Redesigning a helical minibinder for a Vibrio acetyltransferase

The surface this binder covers runs from a helical patch of greasy side chains, across an aromatic stretch of strand and loop, to another largely nonpolar helix face, with charged residues around the edges. It belongs to a GNAT family N-acetyltransferase from the Vibrio harveyi group. All structures and binding outcomes here are computed, with none measured in the lab.

The target sequence: MVFDTRKAESDDYEFLFELKKLAEYEPIKAVFGWDENVQRKIHCDEWADDKPTIIQLDGIRIGSYLVQNHSDHLYFGRFFLLPQCQGMGIGSQVLKSVIQLAREKSE

The starting minibinder, 79 residues long: MSEKEKEFLEWAKEALKGIKPKIKKLAKELGVSEKFLEDFLLGRLKEAGPDPKDATPEQAEKFLRFEYEQLKRDLKNVQ

Here is the predicted structure of the unmutated complex.
């Protein structure tokens, strides 16, 4: 599977919220309950903290992840794919590249 | 670390205890540290946004079990 990536920009803000919702709505609702205002606030705070990487397939936004290179560790998070793009090997390729990077920083 | 952050971490670590055997097994399969996976799953819990005052460690564990299974599914399509 061939995909490309780019840093998120301001017009990705709403896509990223909807992406997280599509990927995580069911487990969050089932266990904690889904409050749209709470989730919007979390998204706002996350966006203010750092901008994730956008995953694109044929120019179409399909996912995200965040890697932060701190002085003593590598942070990996905000990893989501649209449900219809899950199970296609894209997530595995992203995880492999992040795992490889983490090994190079740690080892 | 603030008192709020400390409260969250204690609550989340209690939840992680319930899936430690699963984390250990997957970390070995992936060739990564258990800490890498724990940090990822902790991040998932932070992203979901539950307040420790409003949710039990048992609820957090249930959520983490769902996220663990999703992560496993993502890996089974390795090229």
């Amino acid at each position: 599977m061939v995909f490309d990536t780019r840093k998120a920009e301001s017009d990705d803000y709403e896509f990223l919220f909807e992406l997280k919702k599509l990927a995580e709505y069911e487990p969050i609702k089932a266990v904690f309950g889904w409050d749209e205002n709470v989730q919007r606030k979390i998204h706002c705070d996350e966006w203010a903290d750092d901008k994730p990487t956008i995953i694109q397939l044929d120019g179409i936004r399909i996912g995200s992840y965040l890697v932060q290179n701190h002085s003593d560790h590598l942070y990996f998070g905000r990893f989501f794919l649209l449900p219809q793009c899950q199970g296609m090997g894209i997530g595995s390729q992203v995880l492999k590249s992040v795992i490889q990077l983490a090994r190079e920083k740690s080892e | 670390m603030s008192e709020k952050e400390k409260e969250f971490l204690e609550w989340a670590k209690e939840a992680l205890k319930g899936i430690k055997p699963k984390i250990k097994k997957l970390a070995k399969e992936l060739g990564v540290s258990e800490k890498f996976l724990e940090d990822f799953l902790l991040g998932r819990l932070k992203e979901a946004g539950p307040d420790p005052k409003d949710a039990t460690p048992e609820q957090a564990e249930k959520f983490l079990r769902f996220e663990y299974e999703q992560l496993k599914r993502d890996l089974k399509n390795v090229q």

Each round alters the baseline, the best design so far. Substitutions are always in the binder, and target residues are marked as the target's.

Round 1 changes L to V at position 45 and E to D at position 47, and is predicted to diminish binding. Both side chains, on the binder's second helix, get shorter. V45 loses leucine's contact with the target's F32. D47 gives up packing and a backbone hydrogen bond at the target's R78 and sits near the target's E46, a like charge. Either change could be responsible.

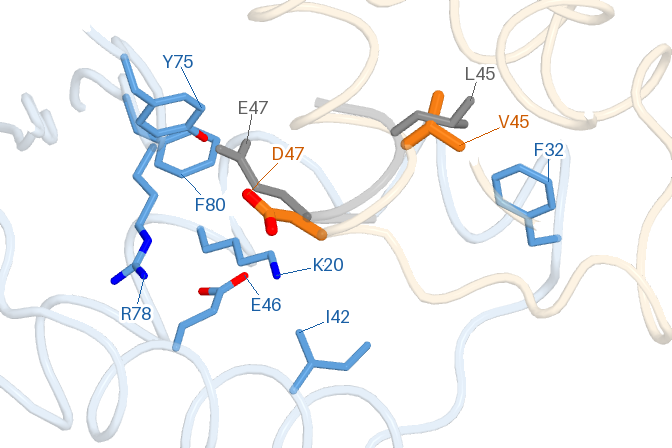
L to V at 45 and E to D at 47 near the target's F32, E46 and R78, with old side chains gray, new ones orange and target residues blue. Here and below, any dashes link polar atoms that lie close in one sampled model; the text counts only contacts that most of the models share.

Round 2 tries A to F at position 60 and Q to V at position 79, leaving the prediction essentially level. On the third helix, F60 settles against the target's F32, but binder A48 loses that same partner, so one contact may just replace another. V79, at the chain's end, has no lasting contact. The baseline stays.

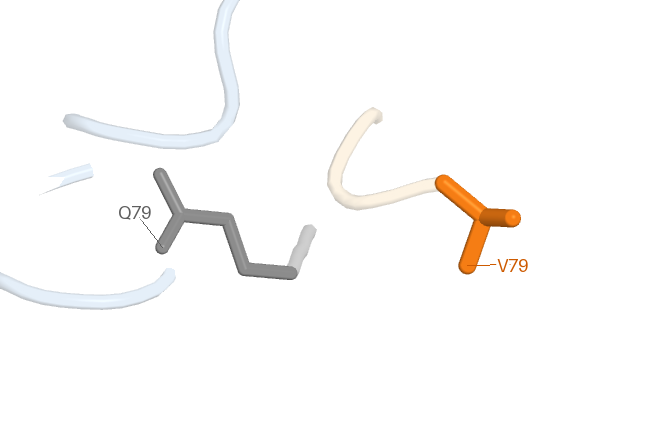
Q to V at 79, with the old binder laid onto the new pose and no target residue near enough to draw.

In round 3, R to K at position 44 and A to K at position 48 bring a large predicted loss. No reliable complex emerges. R44 had hydrogen-bonded to the target's F79 backbone and lain against its F80, while A48 nestled against the target's I28 and F32. A long, charged lysine plausibly suits that greasy spot poorly, though the two substitutions cannot be separated.

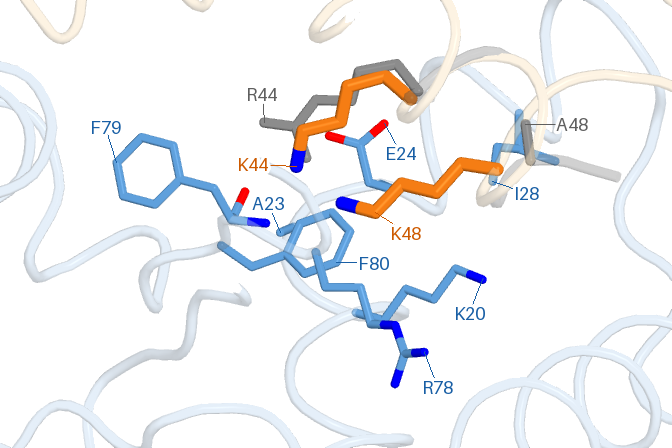
R to K at 44 and A to K at 48, laid onto the earlier design's pose near the target's I28, F79 and F80.

Round 4 combines F to M at position 36, R to W at 44, A to V at 60 and L to M at 75. The calculation disfavors it. W44 keeps arginine's contacts, V60 stays marginal, and M75 reaches more of the target. But M36 abandons the target's F76, V98 and A102, suggesting that the phenylalanine ring on the second helix matters.

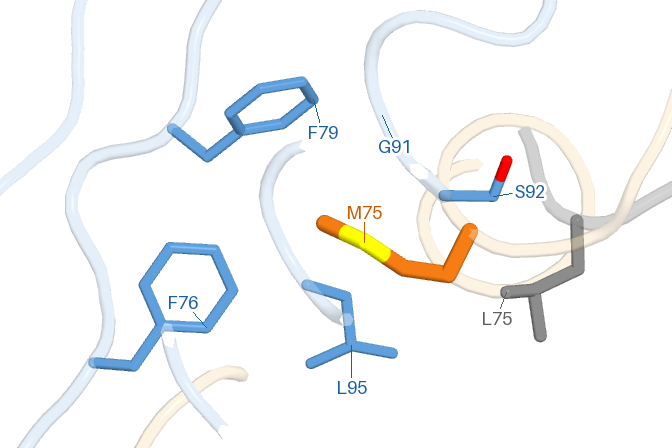
L to M at 75 beside the target's F76, F79, G91 and L95.

Round 5 alters the third helix with F to Q at position 63, F to I at 66, E to V at 67 and N to H at 77, and comes out far behind in the prediction. F63 had covered the target's P27, I28, V31 and F32, a patch that polar glutamine only grazes. I66 also loosens from the target's P27. Losing both rings probably outweighs any relief from removing E67's charge near the target's E24.

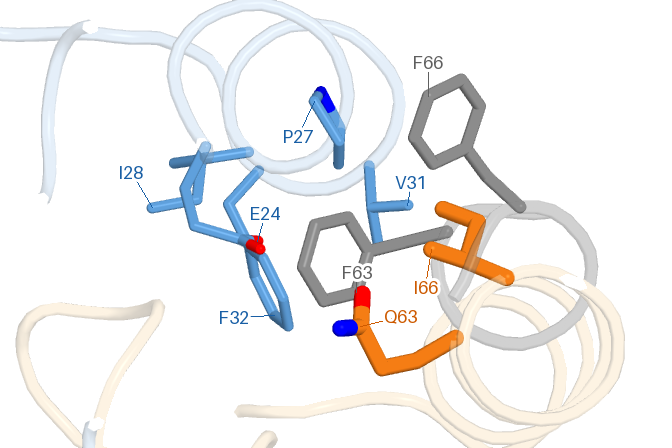
F to Q at 63 and F to I at 66 facing the target's P27, I28, V31 and F32.

Round 6 brings G to F at position 31, V to I at 32, A to P at 55 and E to K at 67. Predicted binding falls sharply. K67 forms a salt bridge with the target's E24, and I32 still meets the target's I99. However, F31 loses glycine's backbone hydrogen bond to the target's R103, P55 slips from the target's F32, and R44 leaves its usual partners. The loop substitutions may disturb how the helices sit.

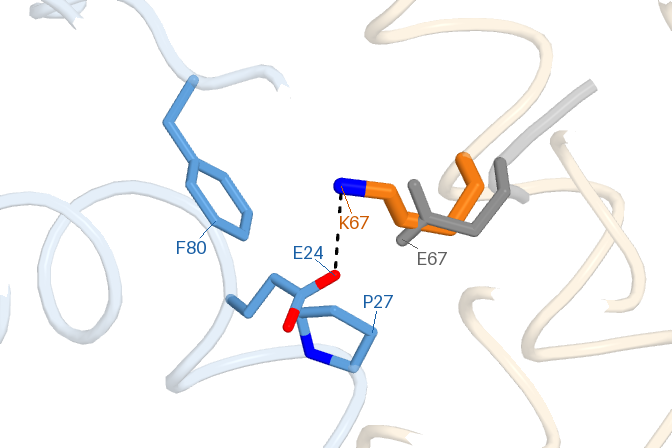
E to K at 67 with the target's E24, P27 and F80.

With A to N at position 60 and F to L at position 63, round 7 makes no appreciable difference to the prediction. L63 no longer reaches the target's I28 but still covers its P27, V31 and F32, while N60 remains peripheral. An aromatic ring thus seems optional at 63. The baseline is kept.

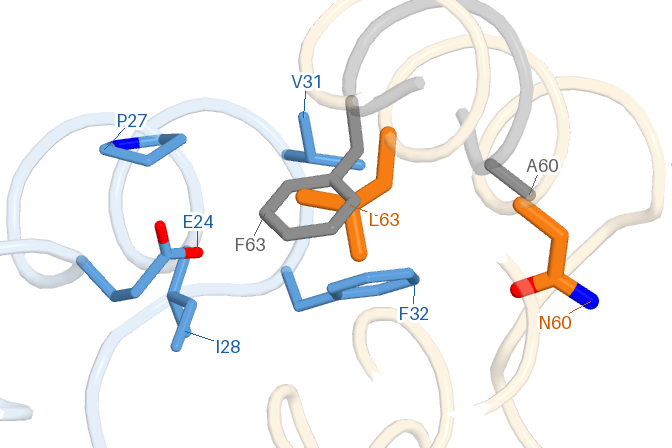
A to N at 60 and F to L at 63 near the target's P27, I28, V31 and F32.

Round 8 makes F to Y at position 36, F to S at 40, P to L at 50 and E to D at 67, and is strongly disfavored by the calculation. Y36 keeps the target's F76 but loses its V98 and A102, perhaps because a hydroxyl fits that nonpolar site badly. S40 trades packing on the target's F76 and F79 for a backbone hydrogen bond. L50 and D67 behave much like their predecessors, which points suspicion at 36 and 40.

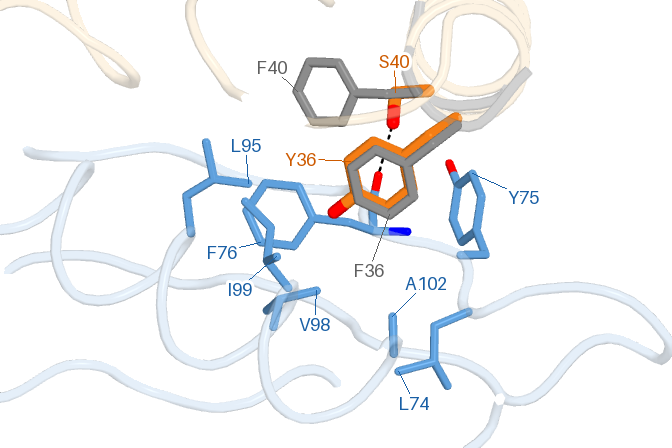
F to Y at 36 and F to S at 40 near the target's F76, V98 and A102.

Round 9 introduces A to F at position 48, A to G at 55, E to A at 67 and L to F at 75, for a predicted loss. F48 spreads over the target's K20, E24, I28 and F80, and F75 also finds extra partners. Yet neither F48 nor G55 holds the target's F32 as the alanines did, and F63 leaves the target's P27. Added bulk may be displacing useful packing.

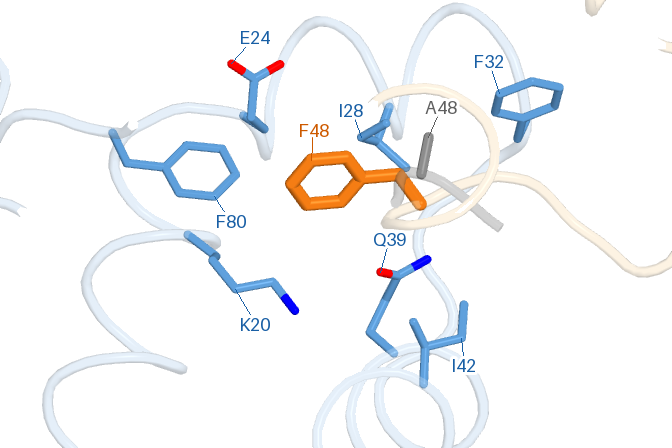
A to F at 48 among the target's K20, E24, I28, F32 and F80.

Round 10 changes L to A at position 30, L to K at 45, A to R at 55 and F to W at 63. It is predicted to diminish binding greatly. The model finds no dependable arrangement, so new contacts cannot be read. Positions 45, 55 and 63 all touched the target's F32, and crowding that ring with two charges and a tryptophan is a plausible cause.

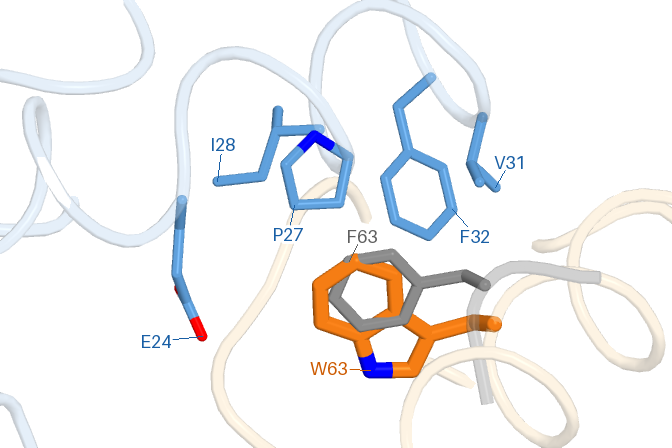
F to W at 63 with the target's P27, I28, V31 and F32.

Round 11, with G to W at position 31, G to D at 43, R to I at 44 and F to Y at 63, comes out behind in the prediction. D43 hydrogen-bonds to the target's Y75, and Y63 keeps its packing while bonding to the target's E24. Against that, W31 loses the target's R103 and I44 loses its F79 and F80. The new polar contacts apparently fail to compensate.

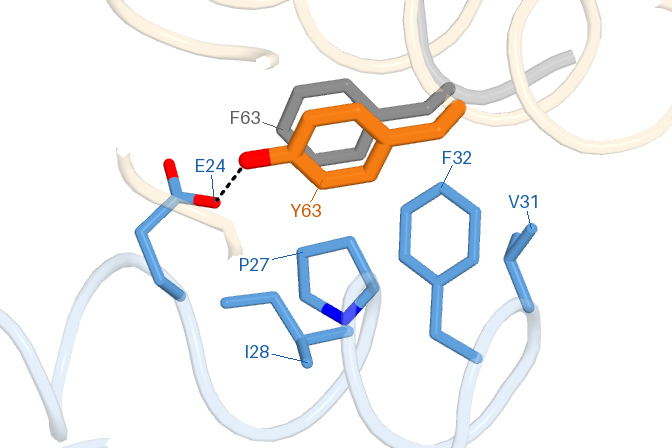
F to Y at 63 beside the target's E24, P27, I28, V31 and F32.

Round 12 pairs E to Q at position 47 with D to K at position 54, and is predicted to boost binding. Q47 exchanges contacts with the target's K20 and R78 for a hydrogen bond to its E46 and packing on its E46 and F80. A neutral amide can donate a hydrogen bond where an acid would be repelled. K54, in a loop, has no regular target contact but shifts the overall charge, so the credit is uncertain. R44 also gains a salt bridge to the target's E24. Both substitutions enter the baseline.

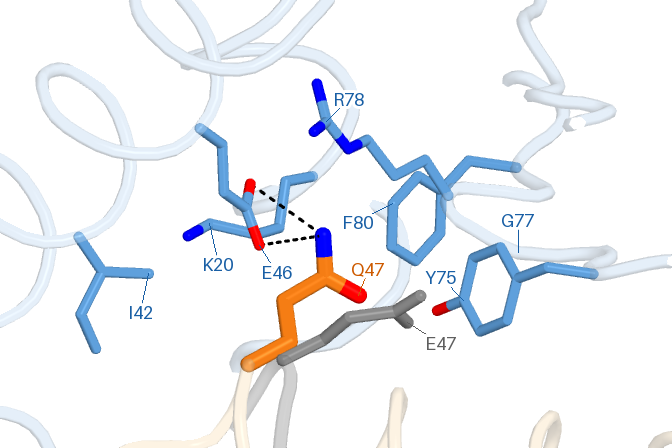
E to Q at 47 near the target's K20, E46, R78 and F80.

In round 13, D to S at position 39 and E to K at position 67 yield neither a predicted gain nor a loss. K67 again turns repulsion from the target's E24 into a salt bridge. Meanwhile S39 loosens aspartate's packing on the target's Y75, and R44 releases the target's F79 and F80. The effects may cancel, and neither substitution is kept.

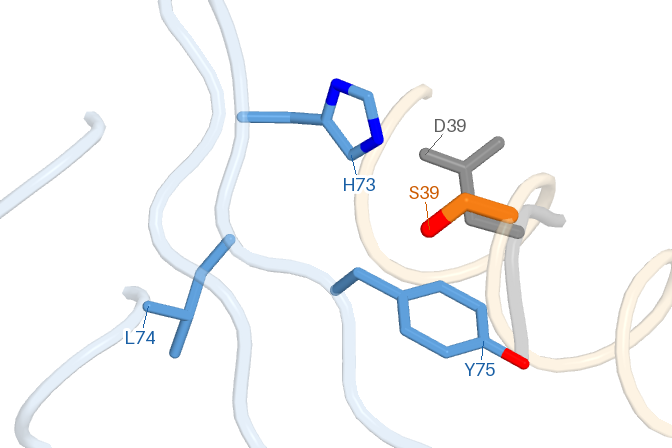
D to S at 39 beside the target's H73, L74 and Y75.

Round 14 tests F to G at position 40, R to K at 44, G to A at 49 and F to Y at 66. The calculation disfavors the set. K44 and Y66 preserve the old contacts, and A49 adds one with the target's F32. G40 is the likelier culprit: it has no side chain to lay on the target's F76 and G77, and glycine tends to destabilize helices. Nearby F36 also loses the target's V98 and A102.

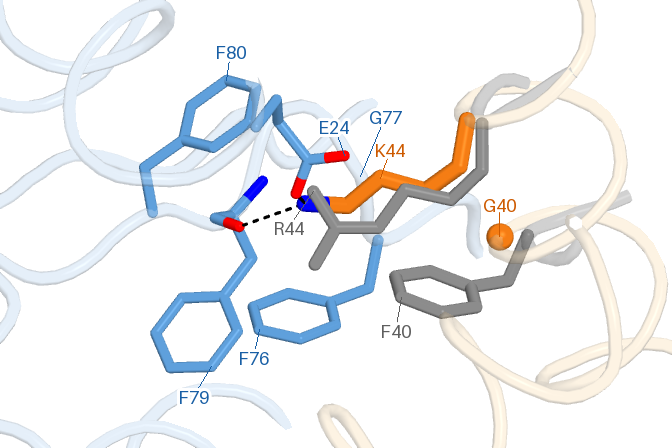
F to G at 40 and R to K at 44 near the target's E24, F76, G77, F79 and F80.

Round 15 applies F to L at position 40, L to Y at 75, N to V at 77 and V to T at 78, giving a steep predicted loss. L40 retains the target's F76 but not its G77. At the third helix's far end, Y75 of the binder adds contacts and V77 stays marginal, while T78 lets go of the target's S92 and K96. Thinner packing at 40 and 78 may explain the drop.

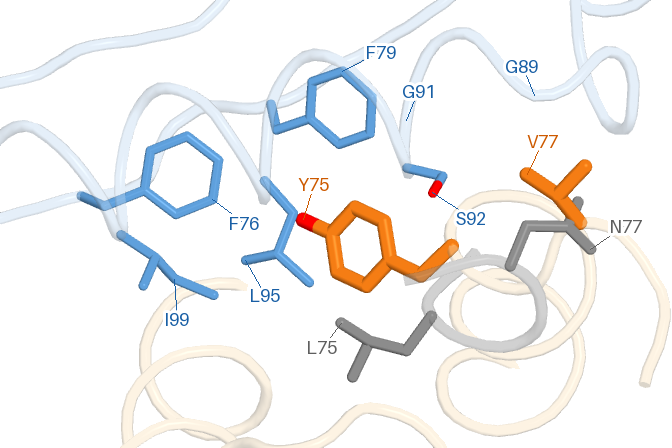
L to Y at 75 and N to V at 77 near the target's F79, G91, S92 and L95.

Round 16 makes S to A at position 33, P to I at 57, F to Y at 66 and Q to N at 79, and comes out ahead in the prediction. Y66 rests on the target's P27 as phenylalanine did, A33 merely brushes the target's S106, and I57 and N79 stay clear. Elsewhere, Q59 gains packing on the target's V31 and F32, and R44 loses its salt bridge. Replacing proline might steady the third helix, but the contacts offer no clear explanation. All four substitutions carry forward.

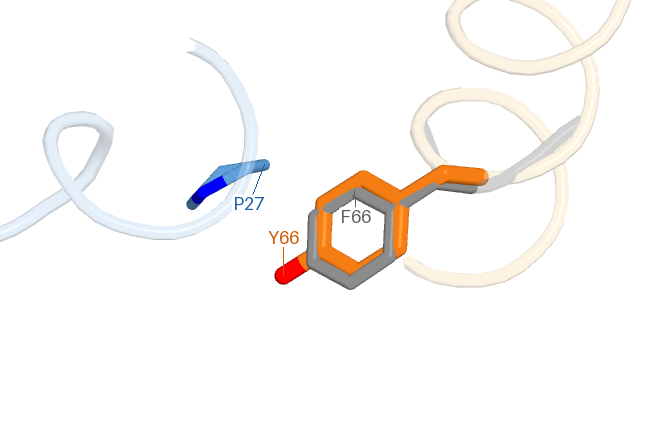
F to Y at 66 beside the target's P27.

In round 17, K to I at position 35, Q to R at 47, F to M at 63 and L to I at 75 are heavily disfavored by the calculation. I35, M63 and I75 keep the same partners. R47 forms a salt bridge with the target's E46 but approaches the target's positive K20, and V78 detaches from the target's S92 and K96. Repulsion and poorer fit may contribute, though the contacts hardly account for so large a drop.

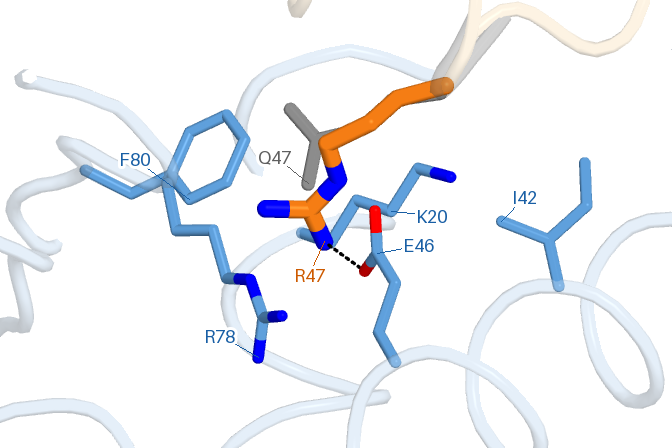
Q to R at 47 among the target's K20, E46, R78 and F80.

Round 18 changes L to I at position 42 and D to L at position 74, and predicted binding holds steady. I42, like leucine, makes no persistent target contact. L74 of the binder extends its packing from the target's L95 to its F79 and G91, but F40 loses the target's G77, possibly offsetting that. Neither is adopted.

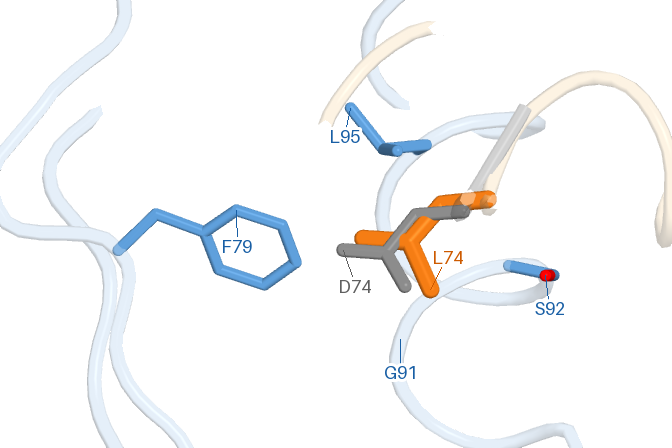
D to L at 74 near the target's F79, G91, S92 and L95.

The best design overall is the one from round 16. It carries A33, Q47, K54, I57, Y66 and N79, has a confidently modelled interface, and is predicted to bind better than the start.

Its sequence: MSEKEKEFLEWAKEALKGIKPKIKKLAKELGVAEKFLEDFLLGRLKQAGPDPKKATIEQAEKFLRYEYEQLKRDLKNVN

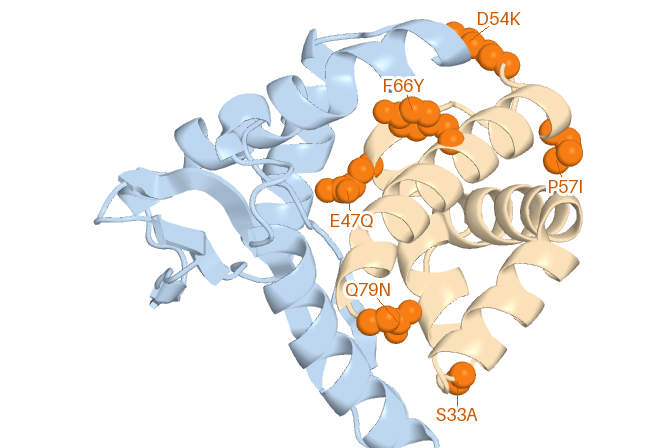
The final complex, with the target pale blue, the binder pale orange and side chains that differ from the start as orange spheres.

What this target wants, as far as the predictions go, is nonpolar coverage of its greasy patches, though grouped substitutions make each position's role an inference. They favor phenylalanines at binder positions 36 and 40 against the target's F76 and its neighbors. The target's P27, I28, V31 and F32 suit a sizeable hydrophobe at 63, phenylalanine or leucine, supported by a ring at 66, L45 and small alanines at 48 and 55. L71, L75 and V78 of the binder cover the helix bearing the target's L95.

Among polar positions, the predictions favor keeping R44 by the target's F79 and F80, and neutral glutamine at 47, where both the target's K20 and E46 are close. They argue against charges around the target's F32, polar or smaller replacements at 36 and 40, and bulky rings in place of the binder's G31. An added salt bridge or hydrogen bond seems to be poor compensation for lost packing.